A single glutamine stands out on this target: a polar side chain on a helix whose neighbors along the binding site are mostly greasy. The target is an Smr domain-containing protein from Eubacteriales, and the binder is a nanobody. Every structure and every change in binding described here is computed by a structure prediction model, not measured, so whether any of these designs really binds is unknown.

Target sequence: MINRMDRVKRYGLDLSVDIHGMRAYAARCLLVQLLPLAARDRDAKVLIVIHGFHSGTVLRDMVRKELKSPFIKERRPGMTDGQTILVLNKKKQGPYL
Starting nanobody: QVQLVESGGGLVQAGGSLRLSCAASGYTSSINVMGWFRQAPGKEREGVAAMLLDFGIILYADSVKGRFTISRDKGKNTVYLQMDSLKPEDTATYYCAAYTMDSSGKEQWHWGQGTQVTVSS

The predicted pose of the binder on its target:
Amino acid sequence: MINRMDRVKRYGLDLSVDIHGMRAYAARCLLVQLLPLAARDRDAKVLIVIHGFHSGTVLRDMVRKELKSPFIKERRPGMTDGQTILVLNKKKQGPYL
Amino acid sequence: QVQLVESGGGLVQAGGSLRLSCAASGYTSSINVMGWFRQAPGKEREGVAAMLLDFGIILYADSVKGRFTISRDKGKNTVYLQMDSLKPEDTATYYCAAYTMDSSGKEQWHWGQGTQVTVSS
Repeated sequence: MINRMDRVKRYGLDLSVDIHGMRAYAARCLLVQLLPLAARDRDAKVLIVIHGFHSGTVLRDMVRKELKSPFIKERRPGMTDGQTILVLNKKKQGPYL
Repeated sequence: QVQLVESGGGLVQAGGSLRLSCAASGYTSSINVMGWFRQAPGKEREGVAAMLLDFGIILYADSVKGRFTISRDKGKNTVYLQMDSLKPEDTATYYCAAYTMDSSGKEQWHWGQGTQVTVSS
């Protein structure tokens, strides 16, 4: 385990992940692995993705337009341009996390 | 196909410790997530701990944070759950779980058969 990977946090009942500063490929891989867990979290209804926008929109566009996952029900802009809200698809397919 | 075999369950007194192991076999290169879930009689199965294998990111249920530690063997498809300061409330069948994505993009969870953990007061 790498302690510098404190990118995933509980935010109220929901989850957040900070991908800013990551290369787009690595950020995509992280989200692909995180989403099945987030969808099975007992409390979380959304995953808040913190991606930034200062240095360009590559991460934002990847999250808002390109990322595909059966665990994303809907995408919404966050409270800032540097955030996207992924509404989780929480279909009954097994136990919650 | 992925198969998961849990071991290490048993009977222990409150305050004690147990270590669970889960060995994955079969087509293991497609495993993205491994973790532990538990189910007590009359309750829904709930997540305990999980690890994003490529990133080393670990998530715990709030009820076990600080007491349980998930880890893995490097170079092997084995994950462990070290359970310390056990409470009667931790009594459950513990299941290993793995999430895979194959080359065709098919995604699914795989489950072990479970191992019983019983914590007596």

Residues are numbered sequentially along each chain. The glutamine is the target's Gln33. Around it lie the target's Cys29, Leu30, Pro36 and Leu37, with Arg40 further along and a loop containing Pro95 and Tyr96 nearby. In the starting model, the binder's Asn32, Val33, Leu52, Asp54 and Phe55 all meet Gln33, and Asp54 also hydrogen-bonds to it. The binder's Tyr99 and Trp109, in CDR3, cover Pro36. The starting nanobody is the first parent sequence; a variant replaces it only when its predicted binding is stronger.

## Variant 1: Val33Phe

Q: In CDR1, the mutation Val33Phe swaps a small aliphatic side chain for a large aromatic one. What happens to predicted binding?

A: Predicted binding is far weaker, and the parent sequence stays. Val33 sits against the target's Gln33 and Leu37. With Phe33 the model no longer places the binder confidently, so no new contacts can be read. Perhaps the larger ring is not accommodated while the rest of the loop is unchanged.

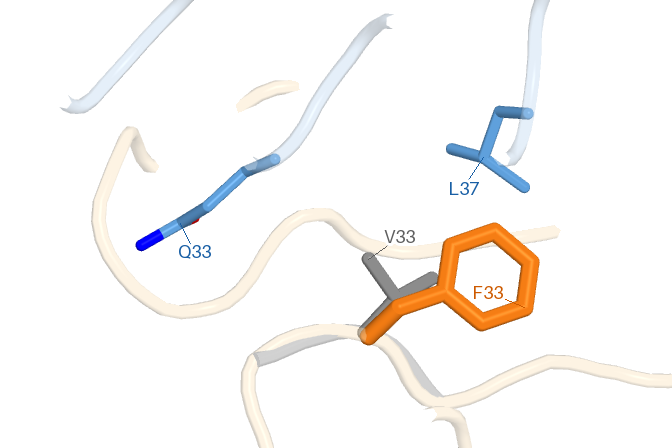
Val33Phe laid onto the earlier design's pose, near the target's Gln33 and Leu37, with the old side chain gray, the new one orange and the target's residues blue. The close-ups each come from a single predicted structure, whose polar contacts are dashed; only those that persist from model to model count as bonds in the text.

## Variant 2: Asn32Leu with Val33Phe

Q: Now Val33Phe is paired with a neighboring CDR1 mutation, Asn32Leu, which trades a polar side chain for a greasy one. How does the pair fare?

A: This time predicted binding is stronger, and the variant carrying Leu32 and Phe33 becomes the parent sequence. Leu32 keeps the contact with the target's Gln33, while Phe33 rests on Pro36 and Leu37. There is a cost: Met101 leaves Val32, and Trp109 leaves Pro36 and Leu37. Since Val33Phe alone does badly, Leu32 is what makes Phe33 workable, probably by offering it a greasier neighbor.

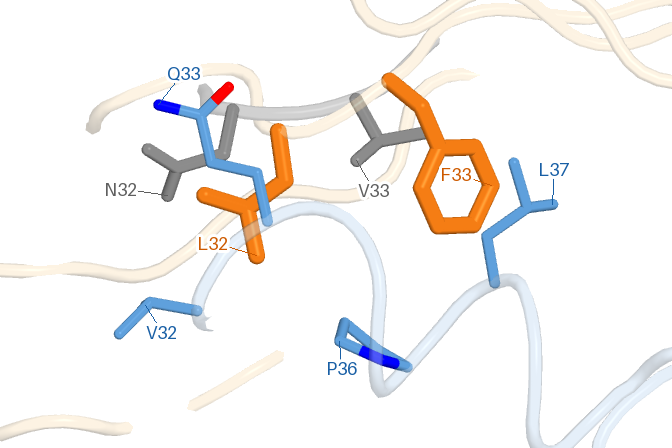
Val33Phe and Asn32Leu, with the target's Val32, Gln33, Pro36 and Leu37.

## Variant 3: Phe33Leu with Asp54Tyr

Q: Phe33Leu removes an aromatic ring from CDR1, and Asp54Tyr replaces an acid in CDR2 with a bulky aromatic. Is the result stronger or weaker?

A: It is far weaker by prediction, so the parent sequence is kept. Phe33 had covered the target's Pro36 and Leu37, and Asp54 had hydrogen-bonded to Gln33. Neither replacement has a confidently modelled position. Losing the ring and the acid may both hurt, but the pair cannot say which matters more.

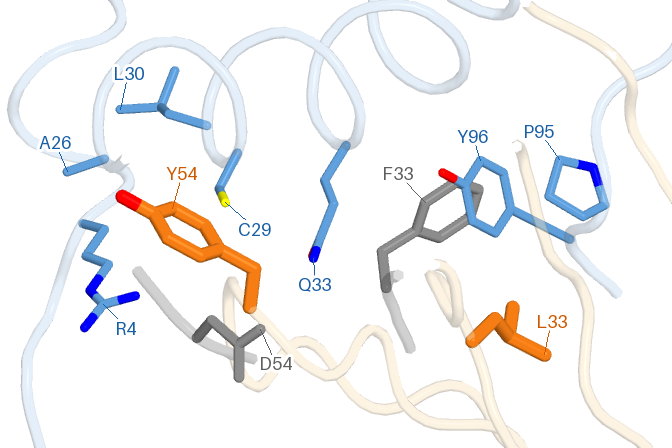
Asp54Tyr and Phe33Leu, with the target's Cys29, Leu30, Gln33, Pro95 and Tyr96 among the residues drawn.

## Variant 4: Leu32Asn with Phe33Thr

Q: Leu32Asn and Phe33Thr make both CDR1 positions smaller or more polar. Does the interface tolerate that?

A: No: the model expects far weaker binding, and the parent sequence stands. Leu32 had met the target's Gln33 and Phe33 had met Pro36 and Leu37; afterward the binder has no reliable placement. A likely reason is that polar side chains make poor partners for the greasy Pro36 and Leu37, though the two mutations are not separated.

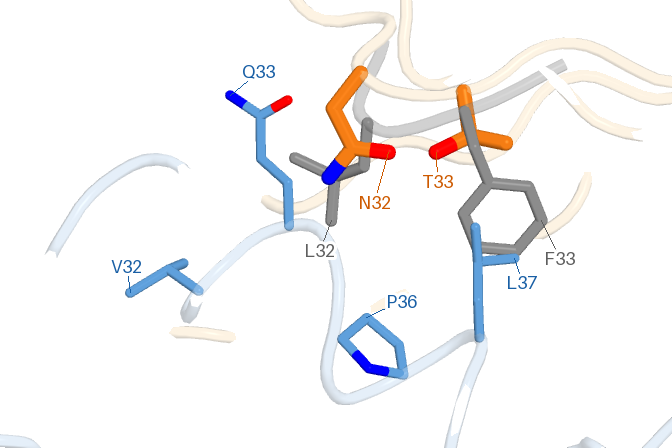
Phe33Thr and Leu32Asn, with the target's Val32, Gln33, Pro36 and Leu37.

## Variant 5: Gly56Met with Ile57Trp

Q: In CDR2, Gly56Met adds a side chain where there was none, and Ile57Trp enlarges its neighbor. What is the effect?

A: Predicted binding drops sharply, leaving the parent sequence in place. Gly56 has no steady contact with the target, whereas Ile57 fits against Val8 and Leu30. The new pair yields no trustworthy pose. Added bulk at two adjacent positions may be too much here, but either mutation could be responsible.

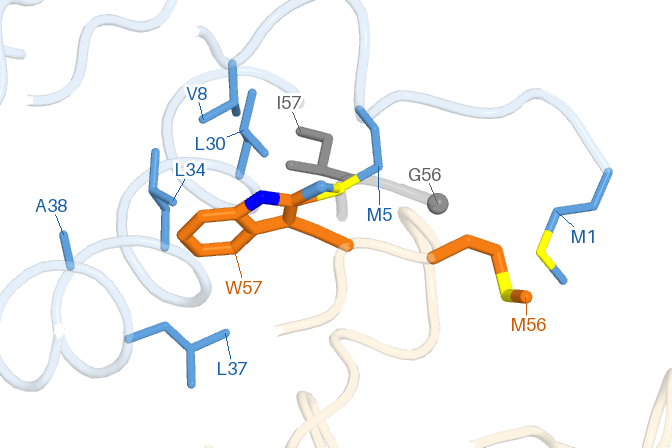
Ile57Trp and Gly56Met, with the target's Met5, Val8, Leu30, Leu34 and Leu37 among the residues drawn.

## Variant 6: Phe33Leu with Phe55Arg

Q: Phe33Leu returns, this time beside Phe55Arg, which puts a positive charge in CDR2 in place of an aromatic ring. Which way does binding go?

A: Far weaker, according to the model, and the parent sequence remains. Phe55 had lain on the target's Cys29, Leu30 and Gln33, while Phe33 covered Pro36 and Leu37. The pose is no longer confident. A charged side chain suits greasy Cys29 and Leu30 poorly, which may contribute, but Phe33Leu could also be to blame.

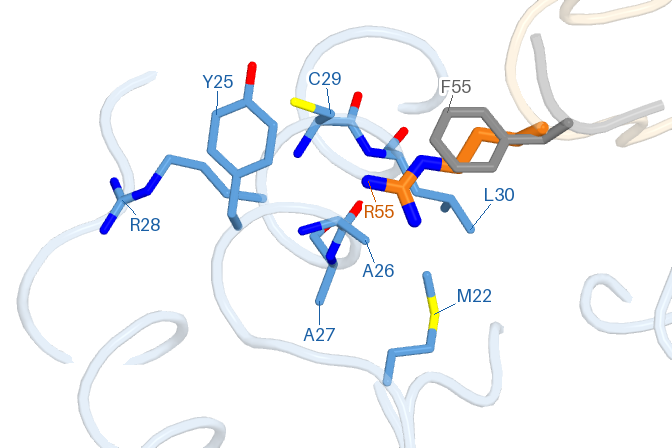
Phe55Arg laid onto the earlier design's pose, near the target's Met22, Ala26, Cys29 and Leu30.

## Variant 7: Phe55Tyr with Tyr99Arg

Q: Phe55Tyr adds just a hydroxyl in CDR2, while Tyr99Arg exchanges an aromatic for a positive charge in CDR3. Does the combination help?

A: It does not; predicted binding is far weaker and the parent sequence is unchanged. Phe55 had touched the target's Cys29, Leu30 and Gln33, and Tyr99 had touched Pro36. No dependable new contacts can be listed. Replacing an aromatic beside a proline with a charge is a plausible problem, yet the extra hydroxyl at 55 is not cleared.

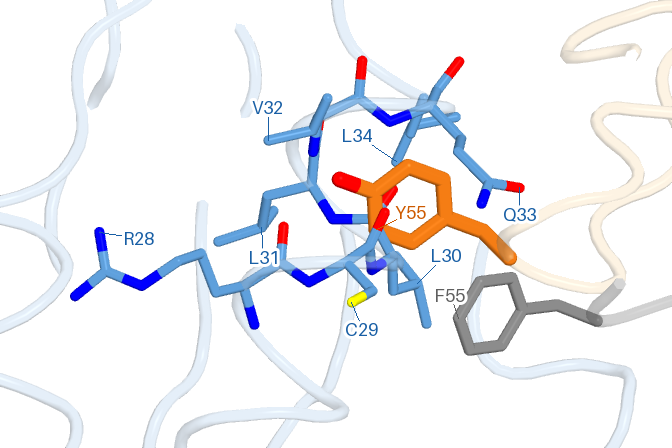
Phe55Tyr laid onto the earlier design's pose, near the target's Cys29, Leu30, Gln33 and Leu34.

## Variant 8: Gly56Arg

Q: Gly56Arg gives a bare CDR2 glycine a long, positively charged side chain. What follows?

A: A far weaker predicted interaction follows, so the parent sequence stays. Gly56 makes no steady contact with the target, so there is no lost contact to explain the fall, and the variant's own pose is uncertain. The length and charge of arginine are the obvious suspects, but that is only an inference.

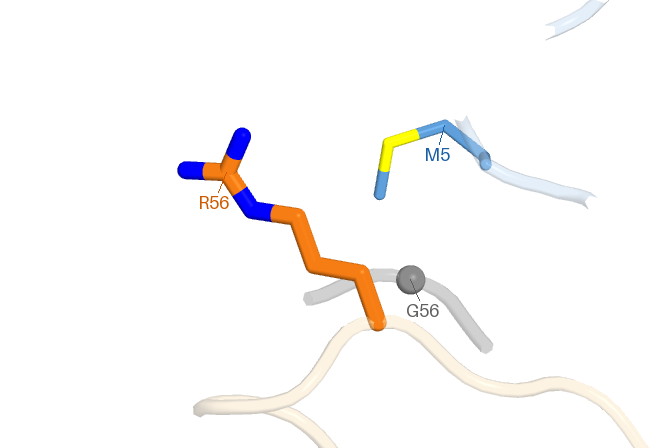
Gly56Arg laid onto the earlier design's pose, near the target's Met5.

## Variant 9: Leu53Phe

Q: Leu53Phe, also in CDR2, replaces one greasy side chain with a larger, aromatic one. Stronger or weaker?

A: Predicted binding is far stronger, and Phe53 joins the parent sequence. Leu53 had no steady contact. Now the backbones of residues 53 and 54 both hydrogen-bond to the target's Gln33, the Trp109 side chain hydrogen-bonds to the backbone of Gln93, and Arg45 rests on Pro95. No contact is listed for the Phe53 ring itself, so the benefit may come indirectly, through a better-settled loop.

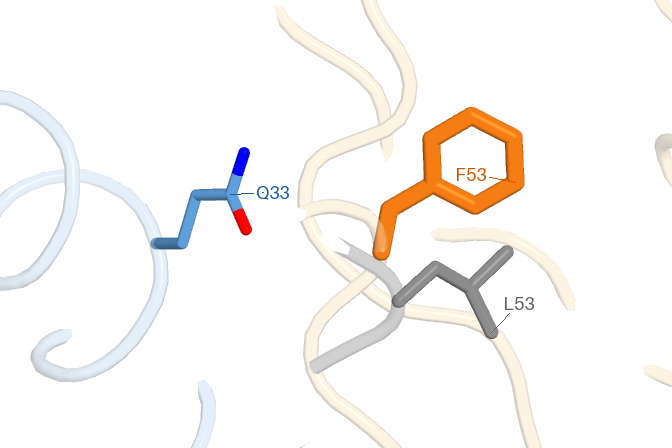
Leu53Phe, with the target's Gln33.

## Variant 10: Ile31Val with Phe55Ser

Q: Ile31Val trims a CDR1 side chain slightly, and Phe55Ser replaces a CDR2 ring with a small polar group. How does this pair do?

A: The model predicts far weaker binding, and the parent sequence is retained. Ile31 only grazes the target's Gln33, while Phe55 spans Cys29, Leu30 and Gln33. The placement becomes unreliable. Loss of the large greasy ring is the likelier cause, though the pairing leaves this unproven.

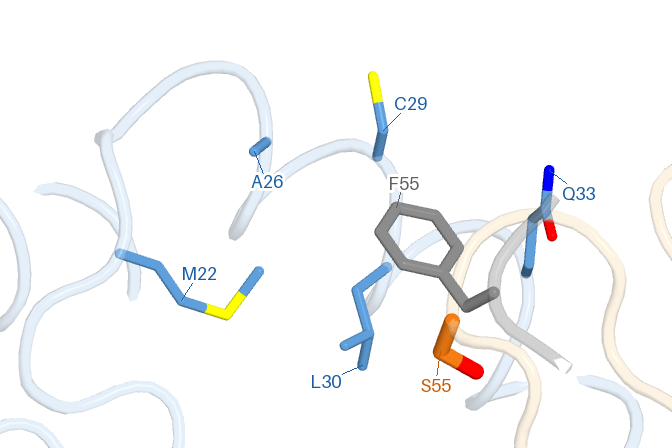
Phe55Ser laid onto the earlier design's pose, near the target's Met22, Ala26, Cys29, Leu30 and Gln33.

## Variant 11: Ile31Arg

Q: Ile31Arg turns a greasy CDR1 side chain into a long, charged one. What does the model expect?

A: It expects far weaker binding, so nothing is carried forward. Ile31's contact with the target's Gln33 is marginal, too small to account for such a large drop, and the variant has no confident pose. Arginine's charge may disturb a position that favors a greasy side chain, but the contacts do not show this.

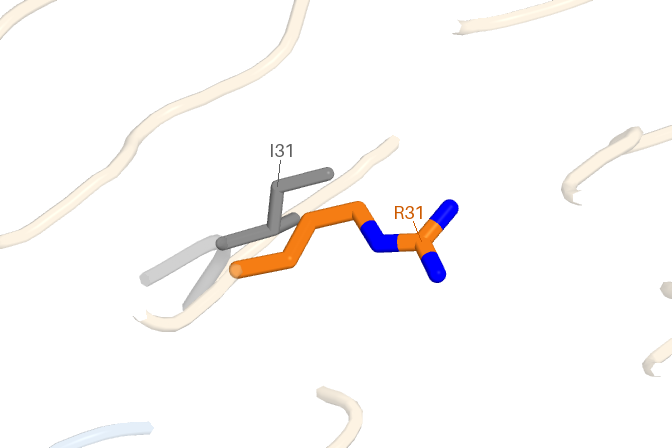
Ile31Arg laid onto the earlier design's pose, with no target residue close enough to be drawn.

## Variant 12: Tyr99Phe

Q: Tyr99Phe, in CDR3, removes a single hydroxyl and keeps the ring. Does so small a mutation matter?

A: Yes, and greatly: predicted binding is far weaker, and the parent sequence keeps Tyr99. Oddly, both side chains lie against the same target residues, Pro36 and Phe71. The listed contacts therefore do not explain the result. The hydroxyl is the only chemical difference, so its loss presumably matters in some way they do not capture.

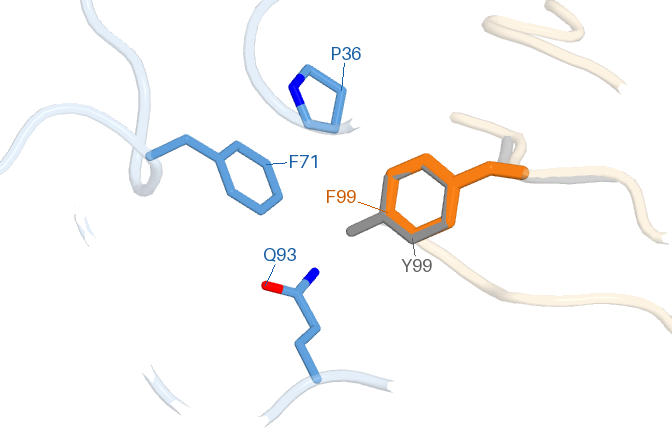
Tyr99Phe, with the target's Pro36, Phe71 and Gln93.

## Variant 13: Leu32Ile with Phe33Tyr

Q: Leu32Ile and Phe33Tyr are both conservative on paper, one changing the shape of an aliphatic side chain and the other adding a hydroxyl to a ring. Is CDR1 indifferent?

A: Far from it. Binding is predicted to be far weaker, and the parent sequence holds. Leu32 had met the target's Gln33, and Phe33 had met Pro36 and Leu37; the new side chains cannot be placed with confidence. A polar hydroxyl near greasy residues or the altered aliphatic shape could be at fault, and this variant cannot tell them apart.

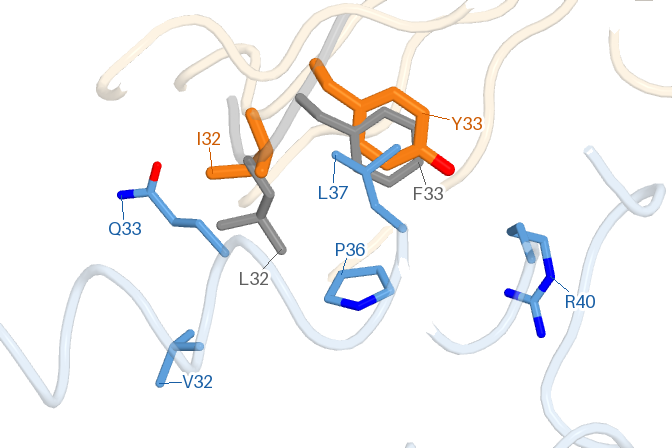
Phe33Tyr and Leu32Ile, with the target's Val32, Gln33, Pro36, Leu37 and Arg40.

## Variant 14: Gln108Ser

Q: Gln108Ser shortens a polar side chain in CDR3. What changes?

A: Predicted binding is essentially unchanged, and the parent sequence keeps Gln108. Neither side chain has a steady contact with the target, which fits the neutral result: the position seems to have little direct role.

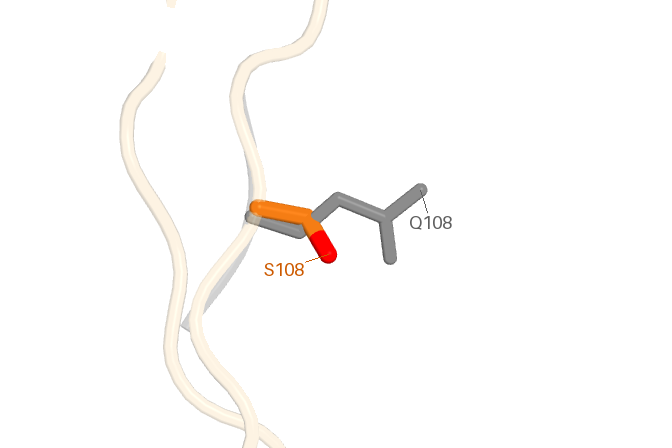
Gln108Ser, with no target residue close enough to be drawn.

## Variant 15: Phe53Leu with Ile58Met

Q: Phe53Leu restores the original CDR2 residue, while Ile58Met swaps a branched greasy side chain for a flexible one. What is the outcome?

A: Predicted binding becomes far weaker, so Phe53 and Ile58 stay in the parent sequence. The backbone hydrogen bonds from residues 53 and 54 to the target's Gln33 disappear, as do Trp109's bond to Gln93 and Arg45's contact with Pro95. Ile58's slight touch on Asn3 and Arg4 also goes, while Leu59 gains Leu15. The main losses mirror what Leu53Phe brought, suggesting its reversal matters, with some doubt left by Ile58Met.

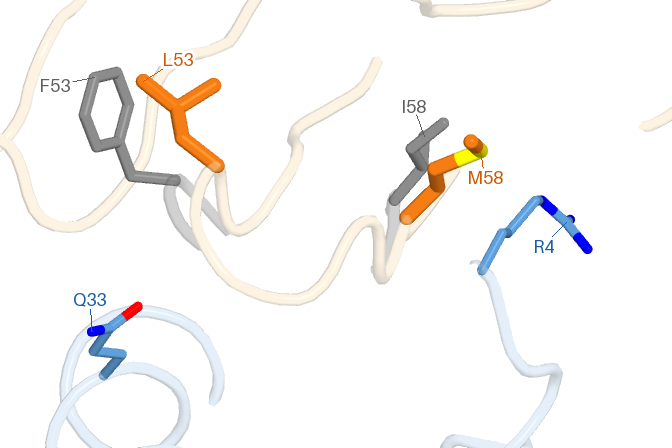
Ile58Met and Phe53Leu, with the target's Arg4 and Gln33.

## Variant 16: Glu107Tyr with Trp109Asp

Q: In CDR3, Glu107Tyr replaces an acid with an aromatic, and Trp109Asp does the reverse two positions on. Does the exchange pay?

A: It does: predicted binding is stronger, and Tyr107 and Asp109 enter the parent sequence. Tyr107 covers the target's Pro70 and Phe71, where Glu107 had met only Phe71. Asp109 gives up Trp109's contacts with Gly94, Pro95 and Gln93 but forms a salt bridge with Arg40. Elsewhere Phe33 reaches Arg40, Glu46 pairs with Arg42, and Leu59 meets Leu15. An aromatic beside Phe71 and an acid beside arginine both make chemical sense; their shares of the gain are unknown.

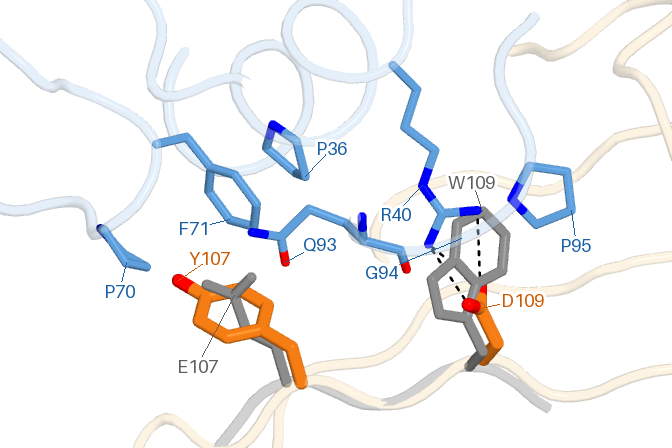
Trp109Asp and Glu107Tyr, with the target's Arg40, Pro70, Phe71, Gln93 and Pro95 among the residues drawn.

## Variant 17: Gly56His

Q: Gly56His again fills the CDR2 glycine position, now with a medium-sized ring. What happens?

A: Very little: binding is predicted to be about as strong as before, and the parent sequence keeps Gly56. The glycine's faint contact with the target's Arg4 and Met5 is lost without consequence. Histidine is shorter than arginine and usually carries less charge, which may be why it is tolerated.

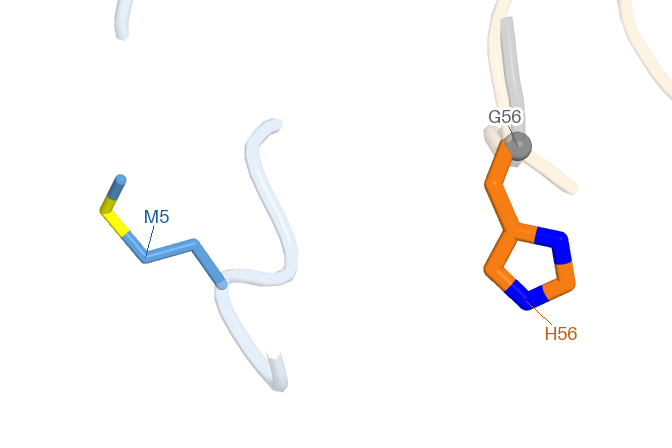
Gly56His, with the target's Met5.

## Variant 18: Phe55Thr with Leu59Ile

Q: Phe55Thr shrinks a CDR2 ring to a small polar side chain, and Leu59Ile reshapes an aliphatic one. Where does that leave binding?

A: Far weaker by prediction, with the parent sequence unchanged. Phe55 had covered the target's Arg4, Cys29, Leu30 and Gln33; Thr55 keeps only Leu30. Ile59 trades Leu15 and Leu97 for Val8 while holding Leu37. The whole pose shifts, and Glu46's salt bridge with Arg42 passes to Glu44. The smaller residue at 55 probably covers too little, but Leu59Ile may share the blame.

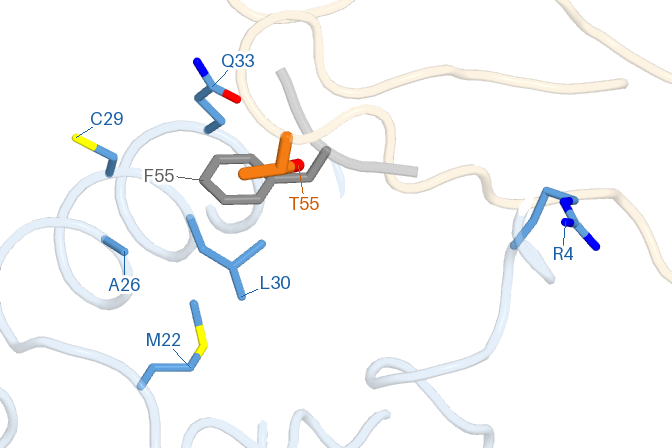
Phe55Thr, with the target's Arg4, Met22, Cys29, Leu30 and Gln33 among the residues drawn.

## Variant 19: Leu32Ile

Q: Leu32Ile now stands alone in CDR1, changing only where the aliphatic side chain branches. Is that enough to matter?

A: It is: predicted binding is far weaker, and Leu32 stays. Ile32 still touches the target's Gln33, but Phe33 loses Pro36, and the backbone hydrogen bonds from residues 53 and 54 to Gln33 vanish. Ala50 gains Leu97, which does not compensate. The different shape of isoleucine apparently unsettles its surroundings more than its own contact.

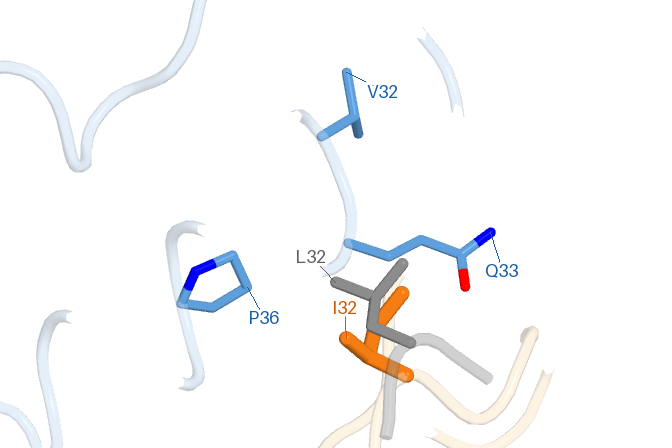
Leu32Ile, with the target's Val32, Gln33 and Pro36.

## The final design

The best design overall is the last parent sequence, which carries Asn32Leu, Val33Phe, Leu53Phe, Glu107Tyr and Trp109Asp. Its predicted binding is far stronger than that of the starting nanobody, and its interface is modelled with confidence.

Final nanobody: QVQLVESGGGLVQAGGSLRLSCAASGYTSSILFMGWFRQAPGKEREGVAAMLFDFGIILYADSVKGRFTISRDKGKNTVYLQMDSLKPEDTATYYCAAYTMDSSGKYQDHWGQGTQVTVSS

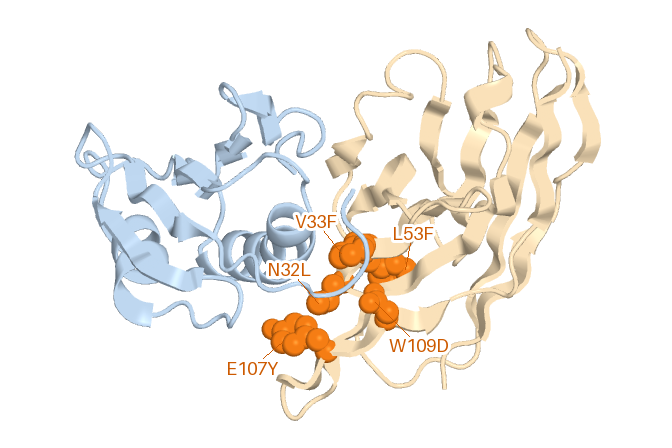
The whole final complex, with the target pale blue, the binder pale orange and the side chains that differ from the start shown as orange spheres.

## What this target wants from a binder

The predictions favor a greasy CDR1 and CDR2 surface that also satisfies the target's Gln33. At binder position 32, leucine is preferred; isoleucine alone is enough to spoil the result. At 33, phenylalanine suits Pro36 and Leu37, but only with Leu32 beside it. Leucine, threonine and tyrosine at 33 were each tried only with a second mutation, so the case against them is less certain.

In CDR2, phenylalanine at 53 is strongly favored, along with backbone hydrogen bonds to Gln33. Phenylalanine at 55 covers Cys29 and Leu30, and every replacement tried there accompanies a far weaker prediction, though always with a partner mutation. Keeping Asp54 and Ile57 is sensible on similar, shared evidence.

In CDR3, Tyr99 should keep its hydroxyl. An aromatic at 107 for Pro70 and Phe71, with an acid at 109 for Arg40, is favored as a pair. Glu46 offers a second acid, facing Arg42.

What to avoid is chiefly arginine at 31 or 56; at 55 and 99 it also looks poor, with less certainty. Position 56 tolerates histidine, and 108 tolerates serine, so neither promises much gain. One untested concern remains: the binder's Asp62 lies near the target's Asp43, and like charges repel.